Minibinder variants against an acyl dehydratase

The target is an acyl dehydratase from Actinomycetes.

Target sequence: MGITRTATHTFSSEQIDVCARLTGDLGAHHMGGHGDRRMAQGALTLTAVPLLAEPGVHMRKLSFTFLAPVFAGDTVTATVSVQEAEQAPDVPDGHVVLDCEVRVAGDDGAPVLAGTGVAELPRELFAELTREGS

Starting binder sequence: PAITFEFDAGDEGLSEEEKRRRREAKQEFDRRLREVPDDPELIRRLGQVMAVATGYDGMRRLNDANYALN

All the structures and effects described here come from computational predictions assessed at the binding interface, and none has been measured.

What happens with L62→I, in the binder's third helix? The variant is a much better predicted binder than the start. Leucine lies against the target's A43, L46 and F64, whereas isoleucine keeps L46 and F64 and trades A43 for G42 and F66. Branching closer to the backbone probably fits this hydrophobic patch better. The binder's I3 and T4 also come to rest on the target's F64 and K61, respectively. This variant becomes the parent, the design in which further replacements are made.

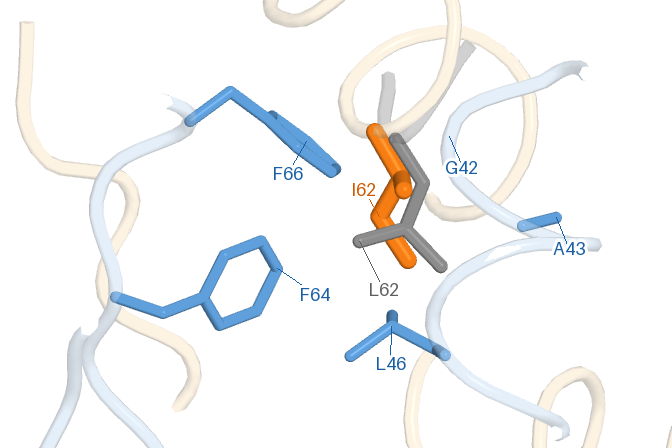
L62→I with the old side chain in gray, the new one in orange, and target residues G42, A43, L46, F64 and F66 in blue. The close-ups each come from a single predicted structure, whose polar contacts are dashed; the discussion ignores those that don't recur across predictions.

How does G10→T fare, in the loop after the binder's first strand? It scores below the parent. Glycine has no consistent partner, while threonine touches the target's R60, but the binder's I3 loses its packing against the target's F64. The loop may need glycine's backbone freedom to seat the neighboring strand, and G10 stays.

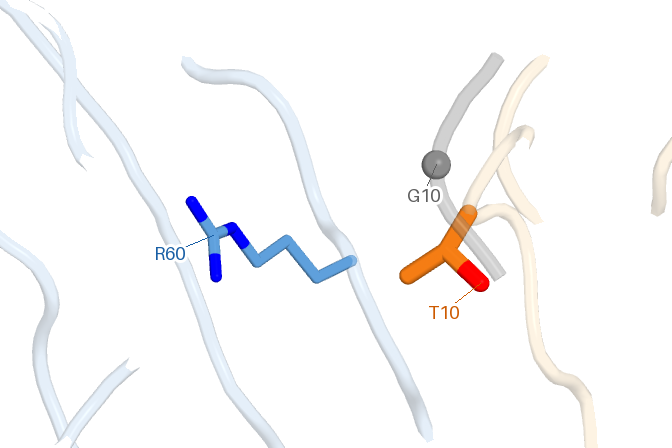
G10→T beside target R60, with the old binder laid onto the new pose.

Does Y67→Q, near the end of the third helix, make a difference? Predicted binding is about the same. Tyrosine only grazes the target's M39, and glutamine rests against M31 instead. The aromatic ring seems to contribute little here, and the parent is kept.

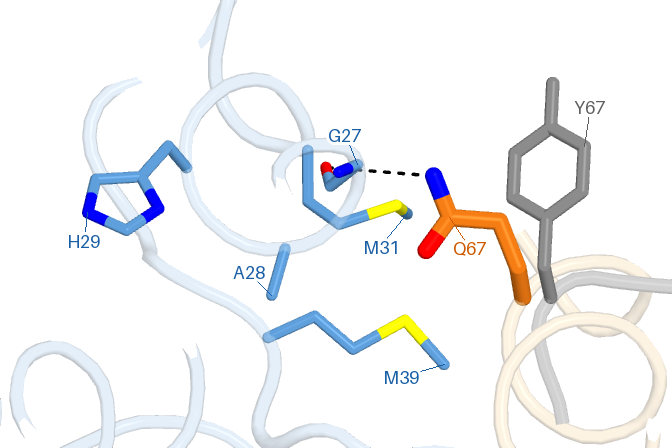
Y67→Q near target G27, A28, H29, M31 and M39.

What about L42→W, in the second helix? This is a poorer predicted binder. Tryptophan retains leucine's contacts with the target's Q15 and V18 and reaches H9 and L44 as well. However, the binder's V36 and P37 lose their respective contacts with the target's R21 and V18. The large ring may gain its new partners by displacing that loop, and leucine is retained.

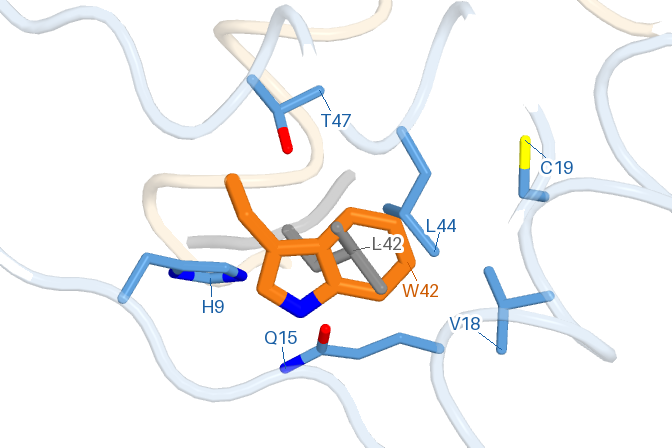
L42→W among target H9, Q15, V18, C19, L44 and T47.

What does a negative charge do in the first strand, as F7→E? The variant scores about level with the parent and is not adopted. Phenylalanine lies against the target's M59 and R60, while glutamate touches H58 and hydrogen bonds to it. Both make a backbone hydrogen bond with the target's R60, which may matter more than the side chain in this arrangement.

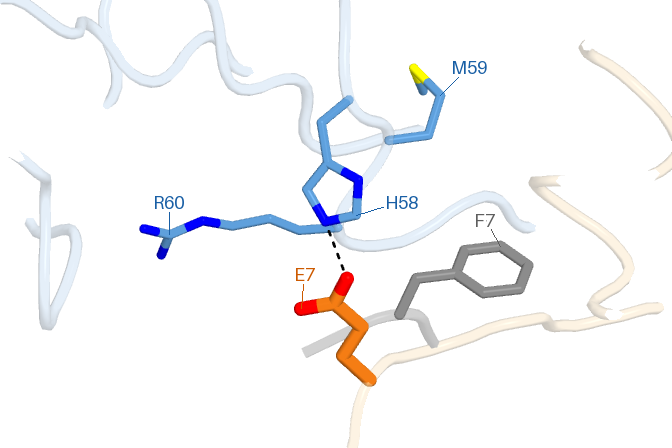
F7→E alongside target H58, M59 and R60.

Where does Y56→S, in the third helix, leave the design? Predicted binding is much weaker. Tyrosine hydrogen bonds to the backbone of the target's L22 and leans on T23, whereas serine makes no lasting contact. Serine also has a hydroxyl group, but presumably cannot deliver it across the same distance. The parent keeps Y56.

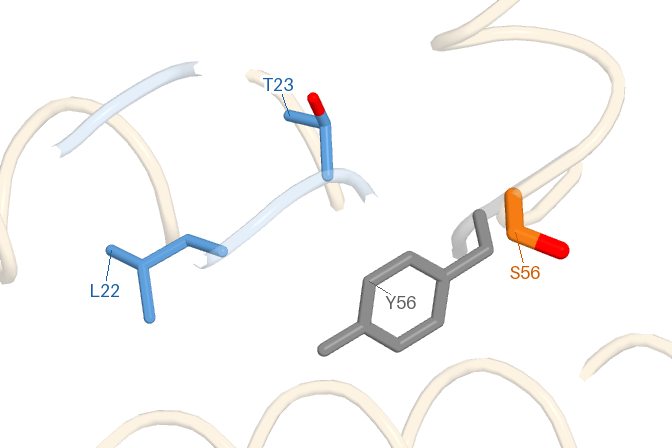
Y56→S facing target L22 and T23.

What follows from I3→K, near the binder's amino terminus? It is expected to reduce affinity. Isoleucine both packs against the target's F64 and pairs with its backbone. Lysine pairs with F66 instead, and the binder's F5 and F7 now pair with the target's F64 and L62. The strand has shifted register, meaning that its residues line up with different partners. Losing isoleucine's hydrophobic contact may outweigh the new pairing, and I3 stays.

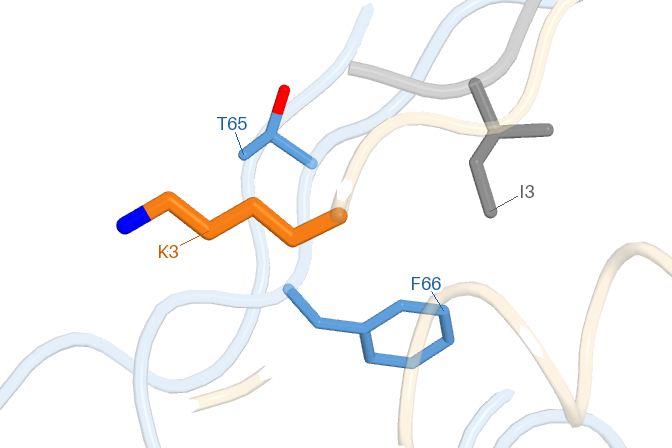
I3→K near target T65 and F66, with the old binder laid onto the new pose.

How does the second helix respond to R45→Y? The variant scores below the parent and is set aside. Both side chains touch the target's T47 and A53, but only arginine hydrogen bonds to the T47 backbone. That lost bond is the likely cost, and a new salt bridge between the binder's E35 and the target's R21 apparently does not repay it.

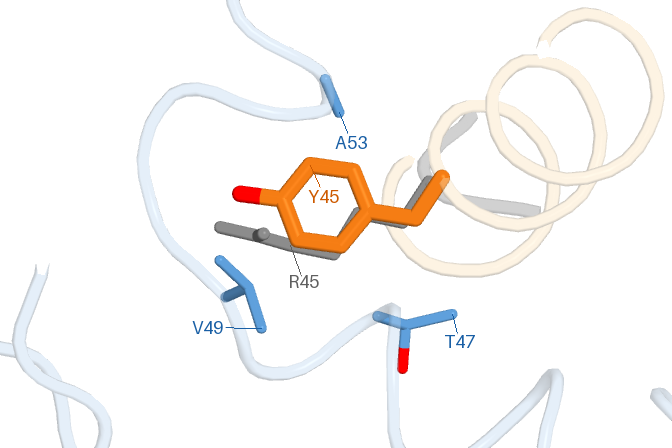
R45→Y beside target T47, V49 and A53.

What if the third helix takes I62→T, which also branches next to the backbone? This is a far poorer predicted binder. Isoleucine nestles among the target's G42, L46, F64 and F66, but the threonine variant cannot be placed reliably on the target, so its contacts are unknown. A smaller, polar side chain plausibly suits this greasy patch badly. I62 is retained.

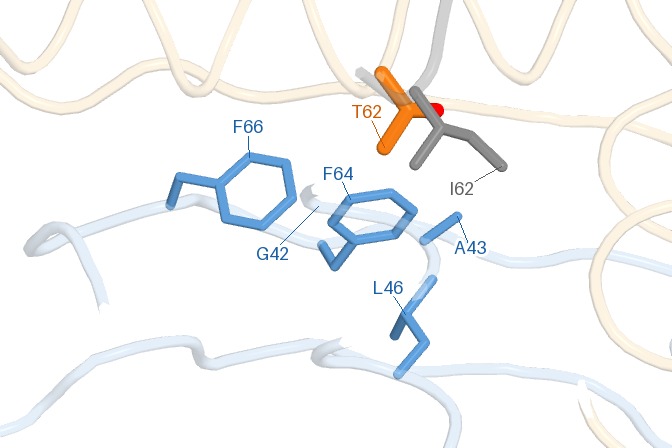
I62→T with target G42, A43, L46, F64 and F66.

How does F7→L compare, in the first strand? Predicted binding is essentially unchanged. Leucine keeps the contact with the target's M59 and the backbone bond to R60, giving up only the packing against R60. As with glutamate, this suggests that the ring is dispensable in this parent, which stays as it is.

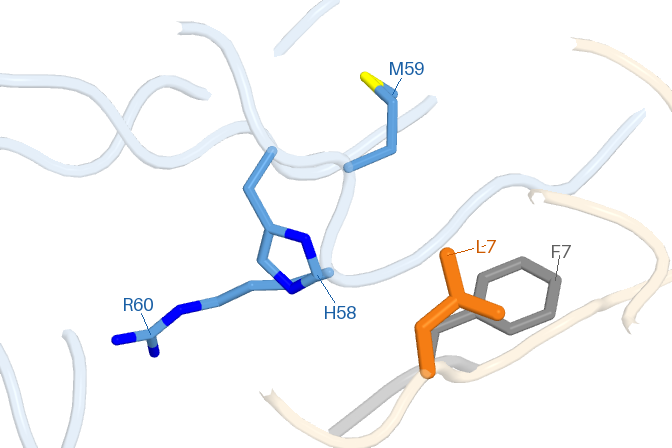
F7→L alongside target H58, M59 and R60.

What comes of P37→V, in the loop between the first and second helices? The variant is expected to be a much weaker binder. Proline sits against the target's V18, while valine finds no stable partner. That contact alone may not explain so large a drop; proline's rigid backbone could also help shape the loop. P37 stays.

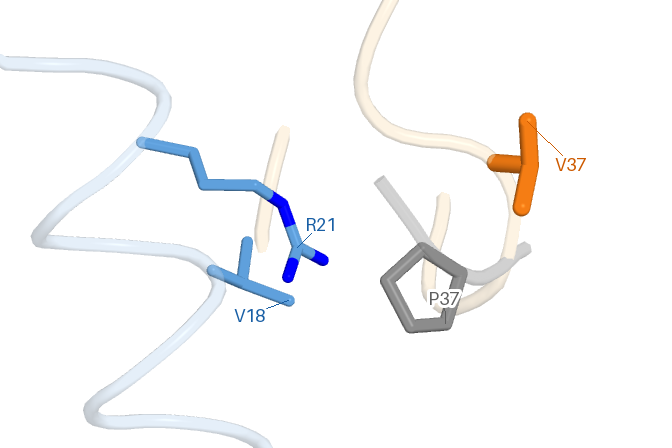
P37→V near target V18 and R21.

What is the effect of F5→V, in the first strand? Predicted binding is stronger, and this variant becomes the parent. Both side chains touch the target's F64, but the backbone partner changes from L62 to F64. The binder's F7 now pairs with the target's L62, and its T4 hydrogen bonds to the target's T65, while its I3 lets go of F64. Valine favors strand conformations and may sit well in this register. The shift alone is unlikely to be the whole explanation, since I3→K produces a similar one and scores lower.

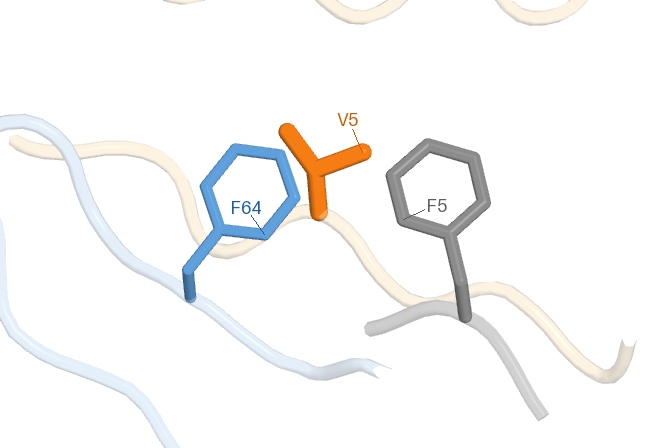
F5→V against target F64, with the old binder laid onto the new pose.

What does Y67→D do at the end of the third helix? It is expected to enhance affinity. In place of tyrosine's glancing contact with the target's M39, aspartate hydrogen bonds to H29 and H30 and rests against H29. These bonds, which glutamine does not make in the earlier variant, seem to outweigh the nearby negative charge of the target's D25. The binder's Q48 also gains a bond to the backbone of the target's L52. D67 is carried forward with V5 and I62.

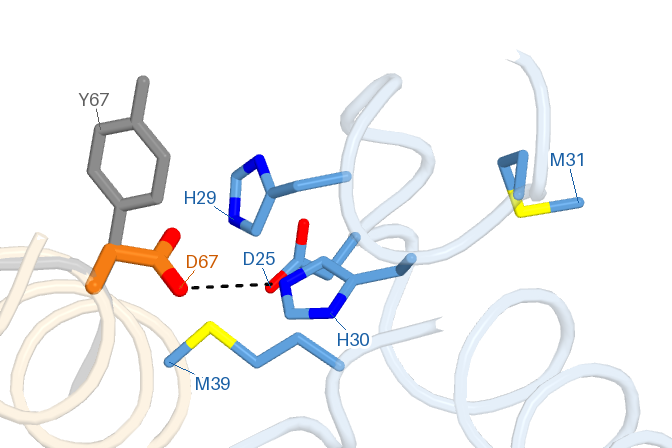
Y67→D among target D25, H29, H30, M31 and M39.

How does the first strand take a larger ring, F7→W? The variant scores far below the parent. Phenylalanine here pairs with the target's L62 and lies against F64. Tryptophan pairs with R60 and spreads over M59, R60 and K61. The strand has slid back to its earlier register, costing the binder's V5 its hold on the target's F64, and T4 its bond to the target's T65. Tryptophan may be too bulky for the site beside F64, and it is not kept.

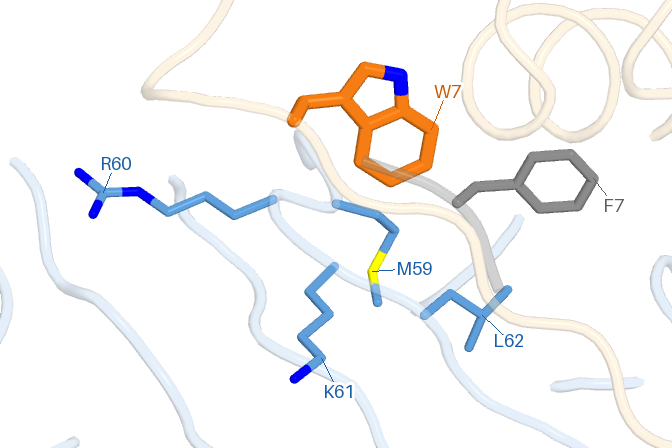
F7→W near target M59, R60, K61 and L62, with the old binder laid onto the new pose.

And what if that side chain is removed, as F7→G? Predicted binding is again much weaker, so the parent stands. Glycine makes only a backbone bond to the target's R60, and the strand slips in the same way, with the same losses at the binder's T4 and V5. Holding the parent's register appears to require a side chain at position 7 that fits against the target's F64. Glycine's flexibility may also loosen the strand.

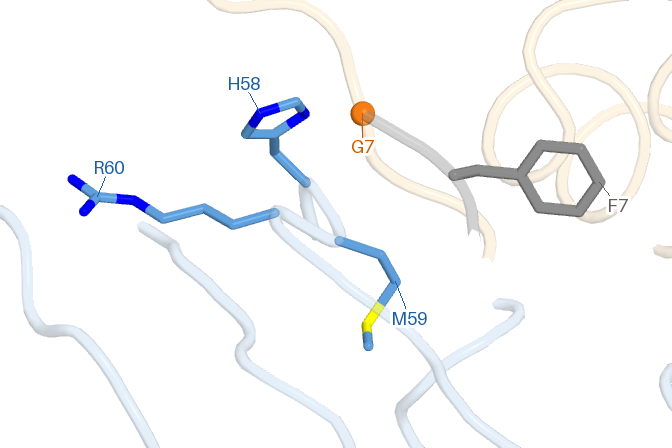
F7→G near target H58, M59 and R60, with the old binder laid onto the new pose.

How does N63→M fare, in the third helix? It makes a poorer predicted binder. Asparagine hydrogen bonds to the target's D25 and to the backbone of G42 and A43. Methionine touches T23 and D25 but forms none of those bonds, probably leaving polar groups on the target without partners. Asparagine stays.

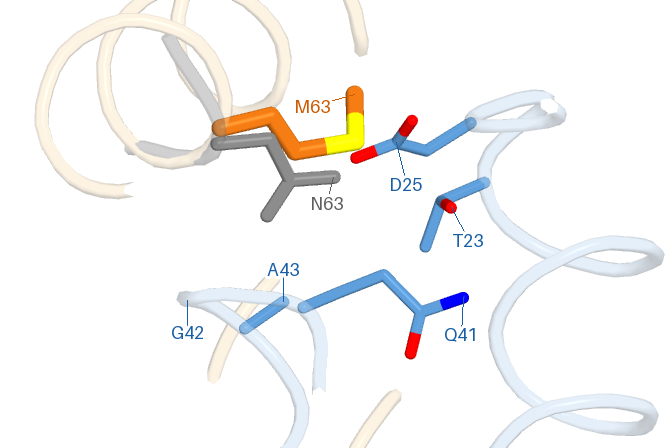
N63→M among target T23, D25, Q41, G42 and A43.

What happens when the third helix takes an amide through Y56→N? The variant scores far below the parent and is dropped. Like serine, asparagine loses both the bond to the target's L22 backbone and the contact with T23. The binder's G10 and E12 also part from the target's R60 and D90. Both replacements suggest that this position needs tyrosine's reach and ring surface as well as a polar group.

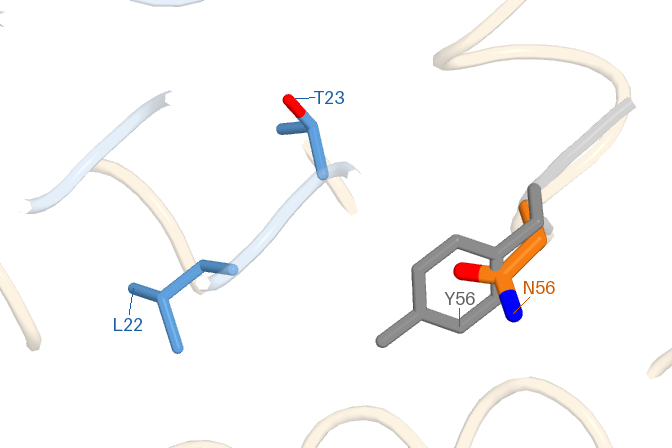
Y56→N facing target L22 and T23.

What about D8→I, in the first strand? It is expected to reduce affinity. Aspartate only brushes the target's R60 and K61, whereas isoleucine settles against K61. Just beyond it, however, the binder's G10 loses its backbone bond to the target's R60, and its E12 moves away from the target's D90. Separating those like charges should not itself hurt, so the lost backbone bond is the more plausible cost. D8 remains.

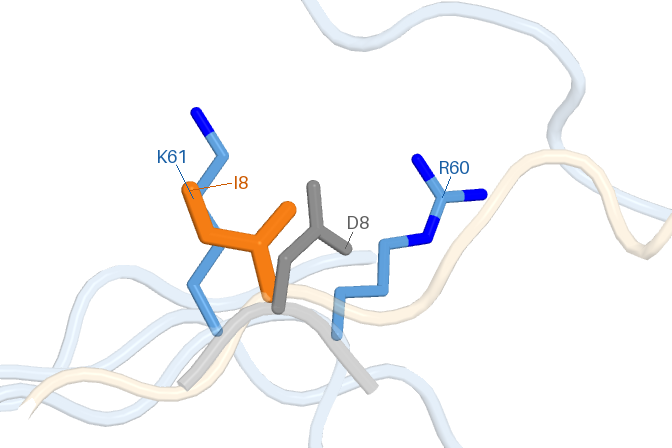
D8→I beside target R60 and K61.

What does F7→L do now that the parent carries V5 and D67? It scores above the parent and is adopted. Leucine keeps phenylalanine's backbone pairing with the target's L62 and its contact with F64. Elsewhere, the binder's D8 and Q48 gain contacts with the target's K61 and E54, while its E6 and M59 lose theirs with the target's S63 and A43. These exchanges do not clearly explain the gain. The same replacement is neutral in the earlier register, so leucine may be a better fit specifically beside F64.

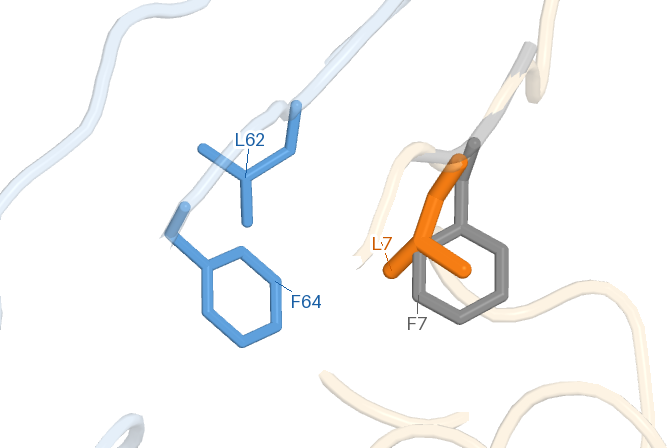
F7→L against target L62 and F64.

This variant is the best overall. It combines F5→V, F7→L, L62→I and Y67→D, and is a much better predicted binder than the start, with a confidently modelled interface.

Its sequence: PAITVELDAGDEGLSEEEKRRRREAKQEFDRRLREVPDDPELIRRLGQVMAVATGYDGMRRINDANDALN

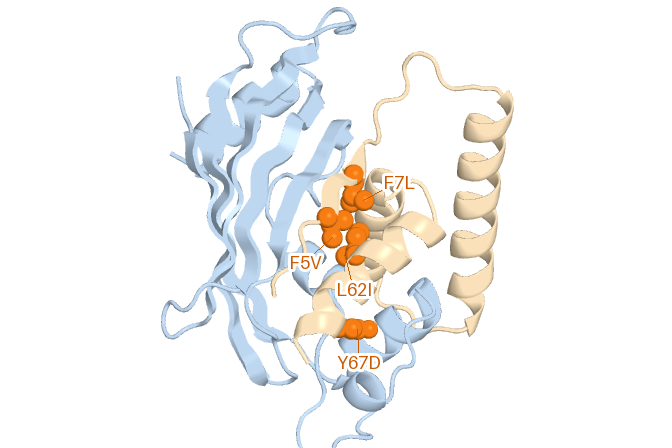
The whole final complex, with the target in pale blue, the binder in pale orange and the side chains that differ from the start as orange spheres.

So what does this target want from a binder? The predictions favor isoleucine at binder position 62, over both leucine and threonine, in the hydrophobic patch around the target's L46, F64 and F66. Beside it they favor a strand paired with the backbone of the target's R60, L62 and F64, with moderately sized hydrophobic side chains, the binder's V5 and L7, sharing the target's F64. They also favor keeping the binder's I3, D8 and G10 in and around that strand, along with P37 in the loop between helices and L42 against the target's Q15 and V18.

At the polar contacts, the predictions favor side chains with the reach and chemistry for particular hydrogen bonds: tyrosine at binder position 56 for the target's L22 backbone, arginine at 45 for its T47 backbone, asparagine at 63 for its G42 and A43 backbone, and aspartate at 67 for its H29 and H30. They disfavor short polar residues at 56, tryptophan or glycine at 7, tryptophan at 42, and replacements at 45 or 63 that keep some packing but give up the hydrogen bonds.